Recognition of UPF0250 protein Thpro_021183 by a nanobody

The target was Thpro_021183, a UPF0250 family protein from Pseudomonadota. Its site combined a helical face, including R73, D77, Y80, R81 and T84, with the terminal strand from T90 to L93, strand residue F19 and neighbouring loops.

Target sequence: MSDREQDGAETSFEFPCRFPIKVFGPAVPEFRGRVLALIREHAATVDDDAVRENLSRGGRYLSLTVTIEATDRAQLDAIYRALTACELVTMAL

Starting nanobody sequence: QVQLQESGGGLVQAGGSLRLSCAASERISNIPYMGWFRQAPGREREFLAQIMLKIGIPYYAESVKDRTTISRDNAKNTVYLEMNNLNADDTGIYFCAASLGYMLKGTENVDYWGQGTQVTVSS

Folding the sequences together gives this model.
């Protein structure tokens, strides 16, 4: 019996599942709204209280953790593609 | 600290395909982004594709997205680039890249580069 790496668990979970999306970008007024709009285009149920916001130490960057009810892999692909295409987004994890 | 080694380059006929591999010295599940750039003679390095390794999400440059696939094999610590329907403009050095922070949308965010592998498309 080999020691098996559980690597795949991070990329293909059973759906539906709660999935935290971390998005980073500049601390500008429109950042939160733009990110939420992009995510909501693909995830119908995003509670405002499921959004965690943190300002970086220097105040230049904002991180948002948006927890969604992920329904399938295609939904996640679409969300991350939209976030990656957004000029305000510097990192989406 | 991350070392990247490309393989799979060489001479390819126009209309053909390439399949490149990039082996990492670390577990790729611990690397936020990996991807591919290329450099044609006399040109700057051009972004081709990235993969967000936490969940394997690809993102492609618009100019090549219709014929390009990035993928990964976590067990082999390897990221792959396939590109179809090659032409002479695809000739260049193809570089594997990794970022421990920001997306690979440009060279300024790359933390580690591979040595590069030459791909030459004959016409």
């Amino acid at each position: 019996m080999s020691d098996r790496e559980q690597d795949g668990a991070e990329t293909s979970f059973e759906f539906p599942c709660r999935f935290p999306i971390k998005v980073f970008g500049p601390a500008v007024p429109e950042f939160r709204g733009r990110v939420l709009a992009l995510i909501r285009e693909h995830a119908a149920t995003v509670d405002d209280d499921a959004v965690r916001e943190n300002l970086s130490r220097g105040g230049r960057y904002l991180s948002l953790t948006v927890t969604i009810e992920a329904t399938d892999r295609a939904q996640l692909d679409a969300i991350y593609r939209a976030l990656t295409a957004c000029e305000l987004v510097t990192m989406a994890l | 600290q991350v070392q990247l080694q490309e393989s799979g380059g060489g001479l390819v006929q126009a209309g053909g395909s390439l399949r490149l591999s990039c082996a990492a010295s670390e577990r790729i599940s611990n690397i936020p982004y990996m991807g591919w750039f290329r450099q044609a003679p006399g040109r700057e390095r051009e972004f081709l594709a990235q993969i967000m390794l936490k969940i394997g999400i690809p993102y492609y440059a618009e100019s090549v997205k219709d014929r390009t696939t990035i993928s990964r094999d976590n067990a082999k610590n390897t990221v792959y680039l396939e590109m179809n329907n090659l032409n002479a403009d695809d000739t260049g050095i193809y570089f594997c890249a990794a970022s421990l922070g920001y997306m690979l949308k440009g060279t300024e965010n790359v933390d580690y580069w591979g040595q590069g592998t030459q791909v030459t498309v004959s016409s």

Numbering runs sequentially along each chain, without an antibody scheme. All edits were to the 123-residue nanobody, and each design was made from the best so far, called the parent sequence. Structures and outcomes alike were computed predictions, not measurements.

1. The first design combined M52D and I55D in CDR2. M52 had rested against target Y80 and L93, and I55 against target T11, F19 and Y80, with its backbone hydrogen-bonded to R73. Benchmarked against the parent sequence, the variant ranked far lower for predicted binding and was discarded. It had no reliable pose. Burying carboxylates against a largely nonpolar patch was probably costly, though the edits could not be judged separately.

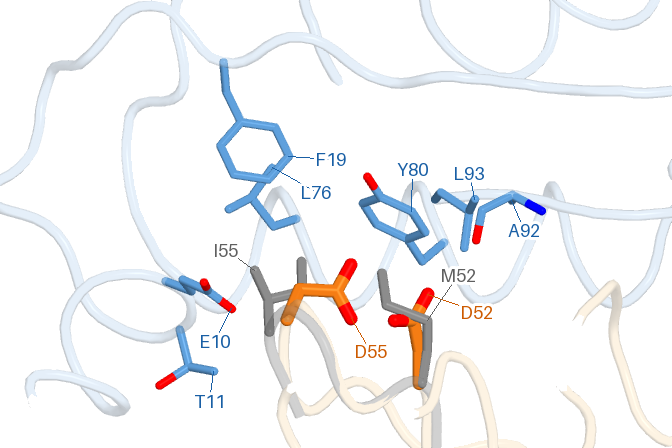
M52D and I55D overlaid on the parent's pose near target F19, Y80 and L93, with old side chains gray, new ones orange and target residues blue. In every panel, a dashed line is a polar contact in that particular model; the text follows the consensus of the predictions, so the two can differ.

2. R27S in CDR1 was paired with P58L in CDR2, replacing residues that had no lasting contact with the target. With both adopted, the nanobody was predicted to bind more loosely, and the parent sequence stood. No dependable binding geometry emerged. Lost contacts could not explain this, although either edit might have altered the shape of its loop.

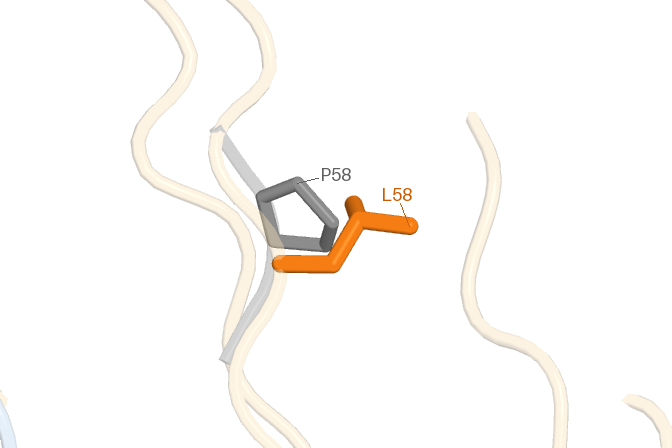
P58L, with no target residue close enough to be drawn.

3. Y33W in CDR1 accompanied K54R in CDR2. Y33 had hydrogen-bonded to the backbone of target A92 and leaned on L93, while K54 only grazed target E10, T11, P20 and L93. The predicted affinity of the pair trailed far behind that of the parent sequence, and neither edit was kept. The pose was uncertain. Tryptophan is bulkier than tyrosine and lacks its hydroxyl, making it a plausible but unproven cause.

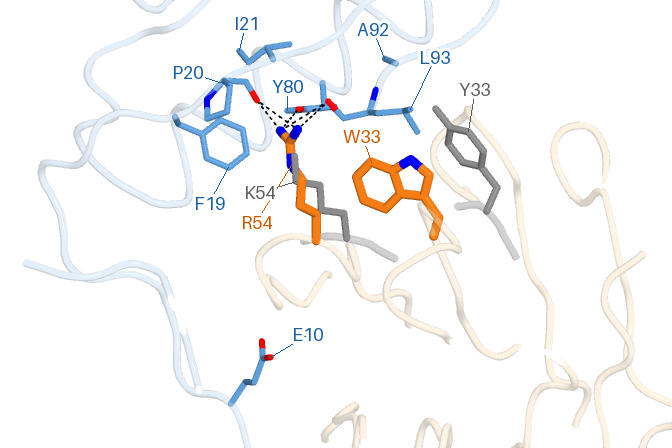
Y33W and K54R near target E10, P20, A92 and L93.

4. S29L replaced a CDR1 serine that brushed target E10. Given this edit, binding was expected to be essentially unaltered, so the parent sequence remained. The leucine found no stable partner, and nanobody Y33 lost its packing against target L93. Position 29 seemed too peripheral for added hydrophobic bulk to help.

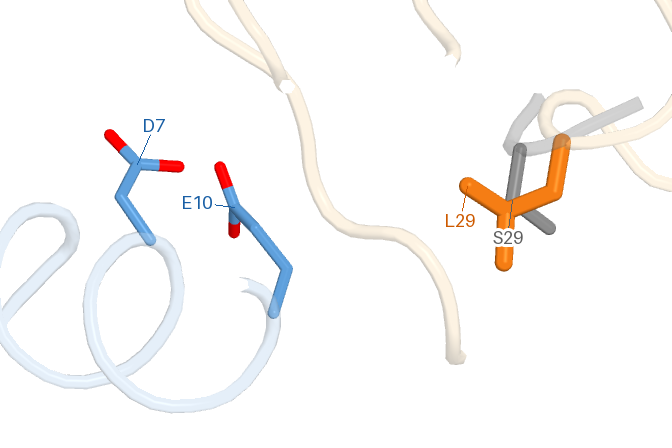
S29L beside target D7 and E10.

5. Y59D replaced a CDR2 tyrosine that lay across target R81, T84 and A85. Compared with the parent sequence, the variant ranked far lower for predicted binding and was set aside. It could not be placed with confidence. Although aspartate might in principle pair with target R81, it probably could not replace the broad ring covering this part of the helix.

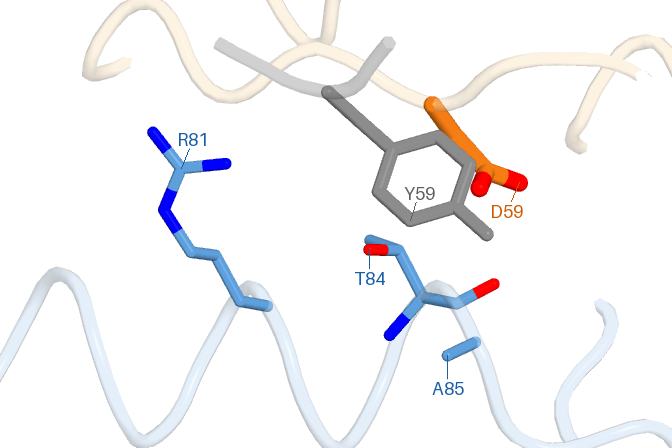
Y59D with target R81, T84 and A85.

6. K54S and P58D were combined in CDR2, where K54 lightly touched target E10, T11, P20 and L93, and P58 had no regular partner. With these edits, the nanobody was predicted to bind about as before, and the parent sequence was retained. S54 skimmed target E10, and D58 formed a salt bridge and a backbone hydrogen bond with target R81. Nanobody M103 gained target V89, but Y33 lost target L93 and I55 lost target F19. Gains and losses may have cancelled, and exposed salt bridges often add little.

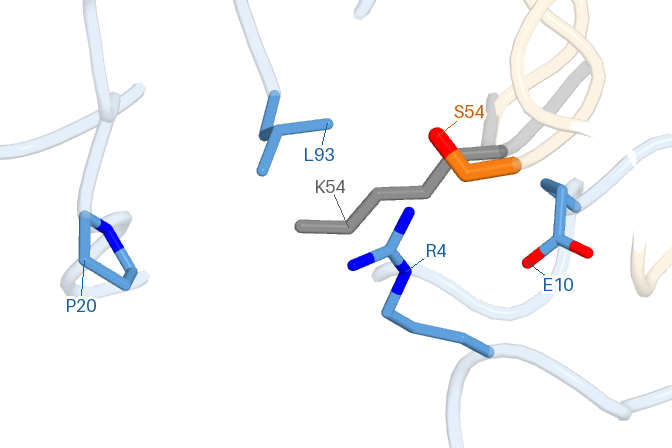
K54S near target R4, E10, P20 and L93.

7. Y33E in CDR1 was joined by Y102F in CDR3. Y33 had engaged the target's A92 backbone and L93, and Y102 had packed against target T90 and M91. The computed affinity fell far short of that of the parent sequence, and both edits were dropped. No trustworthy pose was found. Exchanging a ring for a negative charge seemed the likelier cause, but the loss of the Y102 hydroxyl could also have mattered.

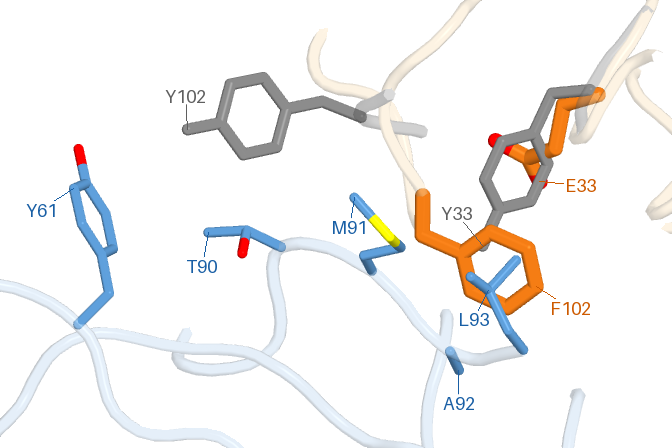
Y33E and Y102F overlaid on the parent's pose along target T90, M91, A92 and L93.

8. M103I changed a CDR3 methionine that contacted target T84, T90, M91 and A92 and shared a backbone-to-backbone hydrogen bond with T90. Given M103I, binding was expected to improve, and this design became the parent sequence. Isoleucine kept the hydrogen bond and exchanged target A92 for V89, while nanobody Y102 and K105 lost packing against target M91 and T84, respectively. Its branched side chain favors an extended backbone and may have steadied the pairing with the target strand.

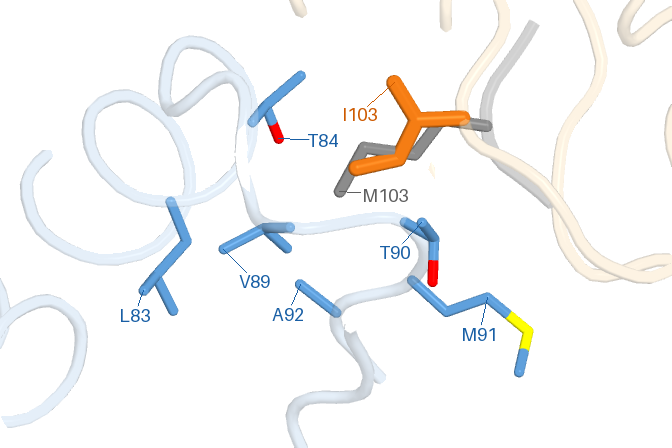
M103I among target T84, V89, T90, M91 and A92.

9. I55L altered a CDR2 isoleucine that now touched target F13 and Y80, with its backbone hydrogen-bonded to R73. Benchmarked against the parent sequence, the variant ranked higher for predicted binding and was carried forward. Leucine preserved those contacts and also reached target F19. Branching farther from the backbone apparently let it fit the aromatic cluster more fully.

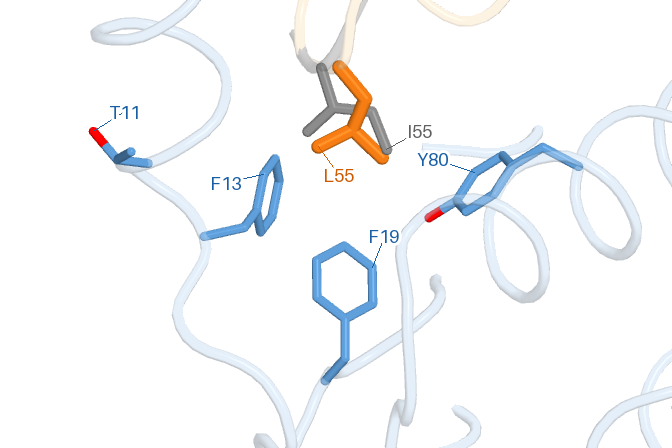
I55L among target T11, F13, F19 and Y80.

10. L55K replaced the leucine nestled among target F13, F19 and Y80, whose backbone bonded to R73. With lysine in place, the nanobody was predicted to bind far more loosely, so leucine stayed. The model settled on no convincing pose. Together with the earlier design containing I55D, this suggested that the cluster accommodated neither charge well.

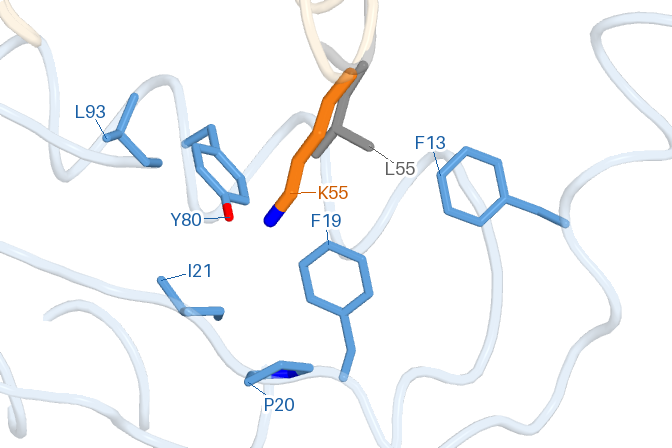
L55K overlaid on the parent's pose near target F13, F19 and Y80.

11. M52L was combined with K54S in CDR2. M52 had contacted target Y80 and L93, whereas K54 had no persistent contact in this parent. The predicted affinity of the pair exceeded that of the parent sequence, and both edits were adopted. L52 packed against target Y80 alone, and S54 grazed target G8. The contacts offered no clear explanation, and this design could not apportion the credit.

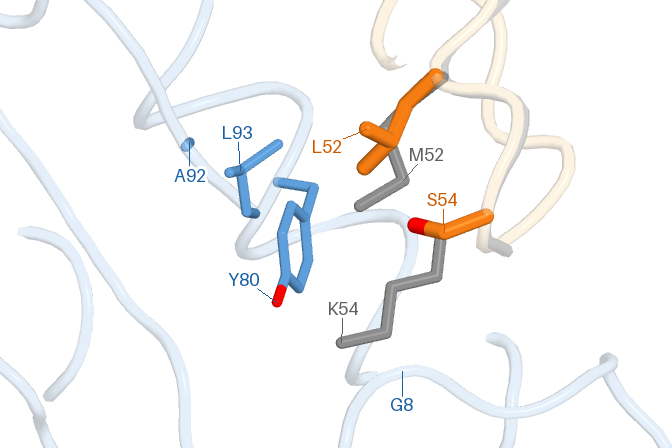
M52L and K54S near target G8, Y80, A92 and L93.

12. Y102D replaced the CDR3 tyrosine resting on target T90. Given this edit, binding was expected to be greatly diminished, and the parent sequence was kept. The complex had no well-defined arrangement. A short, charged side chain was probably a poor substitute for a ring covering the target strand.

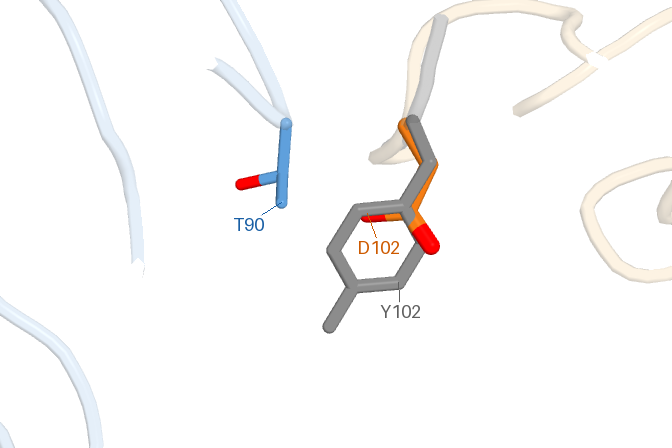
Y102D overlaid on the parent's pose beside target T90.

13. G56E added a side chain to a CDR2 glycine that lay just within reach of target R73. Measured against the parent sequence in the model, the variant ranked about equally for binding and was not retained. E56 hydrogen-bonded to target R73 through its backbone, as glycine had in the starting design. No salt bridge appeared, which may explain why the complementary charge brought no benefit.

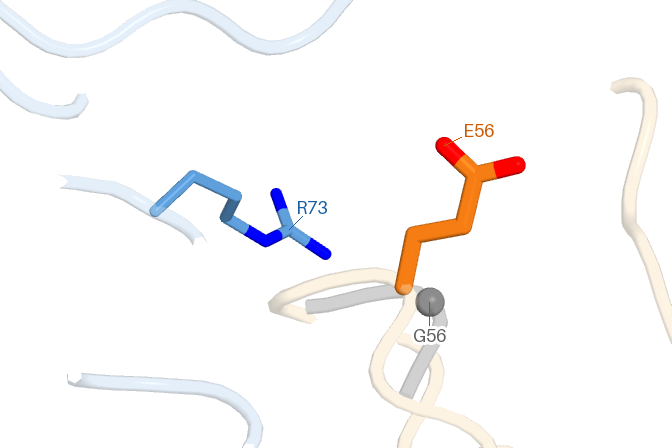
G56E beside target R73.

14. I57S in CDR2 was paired with Y102D in CDR3. I57 had packed against target D77 and Y80, and Y102 against target T90. Carrying both, the nanobody was predicted to bind far more loosely, and the parent sequence stood. Its placement was unreliable. Because Y102D alone had caused a large predicted loss, the effect of serine at position 57 remained unknown.

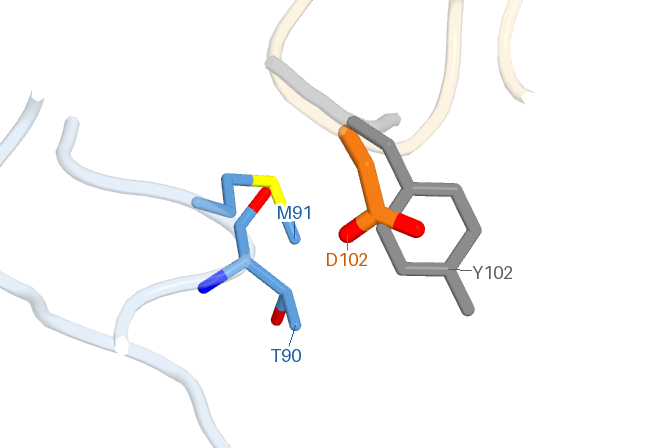
Y102D overlaid on the parent's pose near target T90 and M91.

15. L52M restored the original CDR2 methionine in place of the leucine contacting target Y80. The predicted affinity trailed that of the parent sequence, so leucine was kept. Methionine touched both Y80 and L93 of the target, yet the wider reach did not pay, perhaps because a flexible chain costs more to immobilize. This reversal isolated a benefit of leucine when S54 was present.

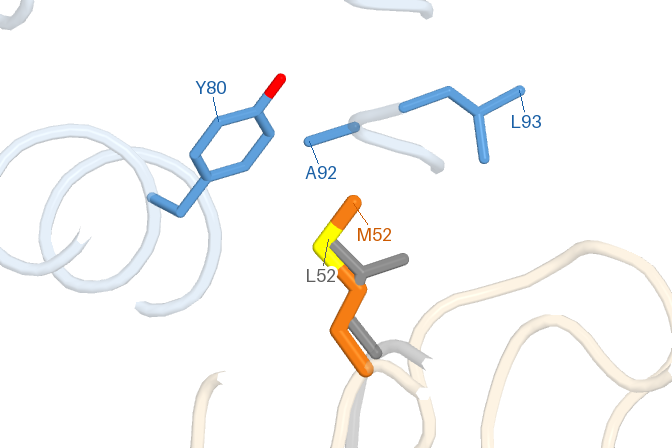
L52M with target Y80, A92 and L93.

16. L52Y put an aromatic ring at the same position, where leucine met target Y80. Given this edit, binding was expected to be diminished, and the parent sequence was unchanged. Tyrosine contacted target Y80 and L93, while nanobody Y102 gained target M91 and I103 lost target V89. As with methionine, reaching L93 brought no net advantage, suggesting that the space suited a compact hydrophobic residue.

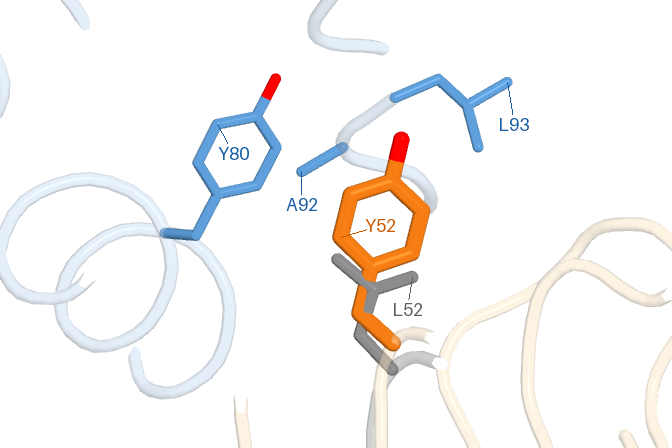
L52Y with target Y80, A92 and L93.

17. P32A replaced a CDR1 proline in marginal contact with target L93. Set against the parent sequence, the variant ranked higher for predicted binding and took its place. Alanine touched L93 just as lightly, but nanobody Y102 regained its packing against target M91. The benefit was probably indirect, perhaps because removing the proline ring let the loops settle differently.

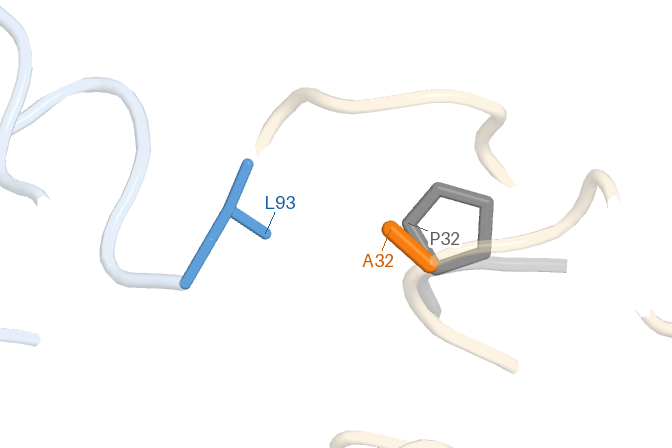
P32A beside target L93.

18. K105F replaced a CDR3 lysine that hydrogen-bonded to the backbone of target T84. With phenylalanine there, the nanobody was predicted to bind far more loosely, and lysine was retained. The ring only brushed target T84, C86 and V89. Lysine had probably satisfied exposed carbonyl oxygens near the end of the helix, which phenylalanine cannot do.

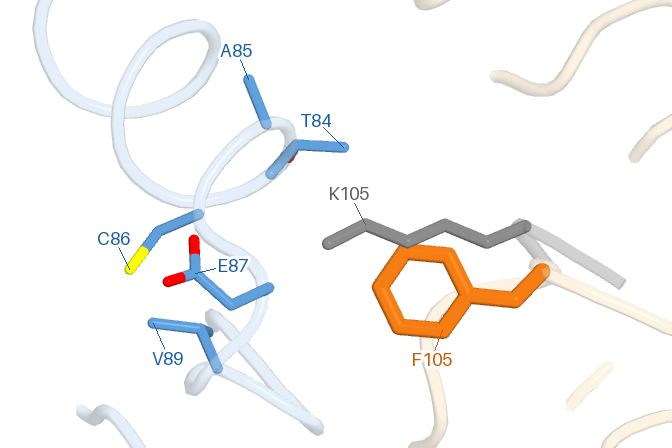
K105F near target T84, C86 and V89.

19. S54L in CDR2 accompanied I103T in CDR3. S54 had no steady partner, while I103 packed against target T84, V89, T90 and M91 and bonded to the T90 backbone. The predicted affinity fell far below that of the parent sequence, and neither edit was kept. L54 made no lasting contact, and T103 retained the backbone hydrogen bond but lost the packing. That loss was the likelier cause, though the edits were not separated.

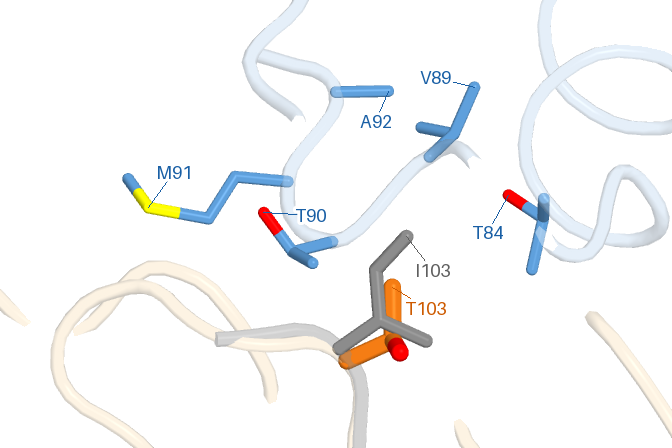
I103T with target T84, V89, T90, M91 and A92.

The best design overall was design 17, which carried P32A, M52L, K54S, I55L and M103I. Its modelled interface was confident, and its predicted binding was far better than that of the starting nanobody.

Final nanobody sequence: QVQLQESGGGLVQAGGSLRLSCAASERISNIAYMGWFRQAPGREREFLAQILLSLGIPYYAESVKDRTTISRDNAKNTVYLEMNNLNADDTGIYFCAASLGYILKGTENVDYWGQGTQVTVSS

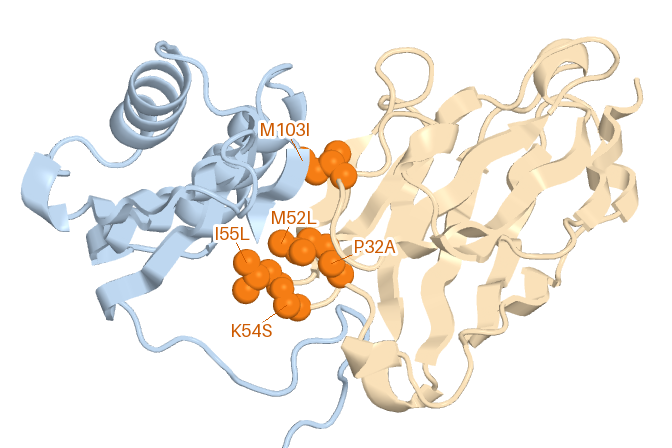
The final complex, with the target pale blue, the nanobody pale orange and side chains that differ from the start as orange spheres.

The predictions favored well-fitted hydrophobic side chains in CDR2: leucine at 55 among target F13, F19 and Y80, and leucine at 52 against Y80. Nanobody I57 and Y59 covered the helix, and R72 formed a salt bridge with target D7, although the contributions of I57 and R72 were never isolated. Along the target strand, the predictions favored isoleucine at 103, which combined packing with a backbone hydrogen bond, flanked by the tyrosines at 102 and 33. They also favored lysine at 105 as a donor to the target T84 backbone, and alanine over proline at 32.

The changes to avoid, according to the predictions, were lysine at 55, aspartate at 59 or 102, phenylalanine at 105, and methionine or tyrosine at 52. Designs that replaced Y33 or put threonine at 103 also fared poorly, though always alongside another edit. Designs adding acidic residues near target R73 or R81 brought no predicted gain, so the fit of the nonpolar side chains appeared to matter more than extra charge pairing.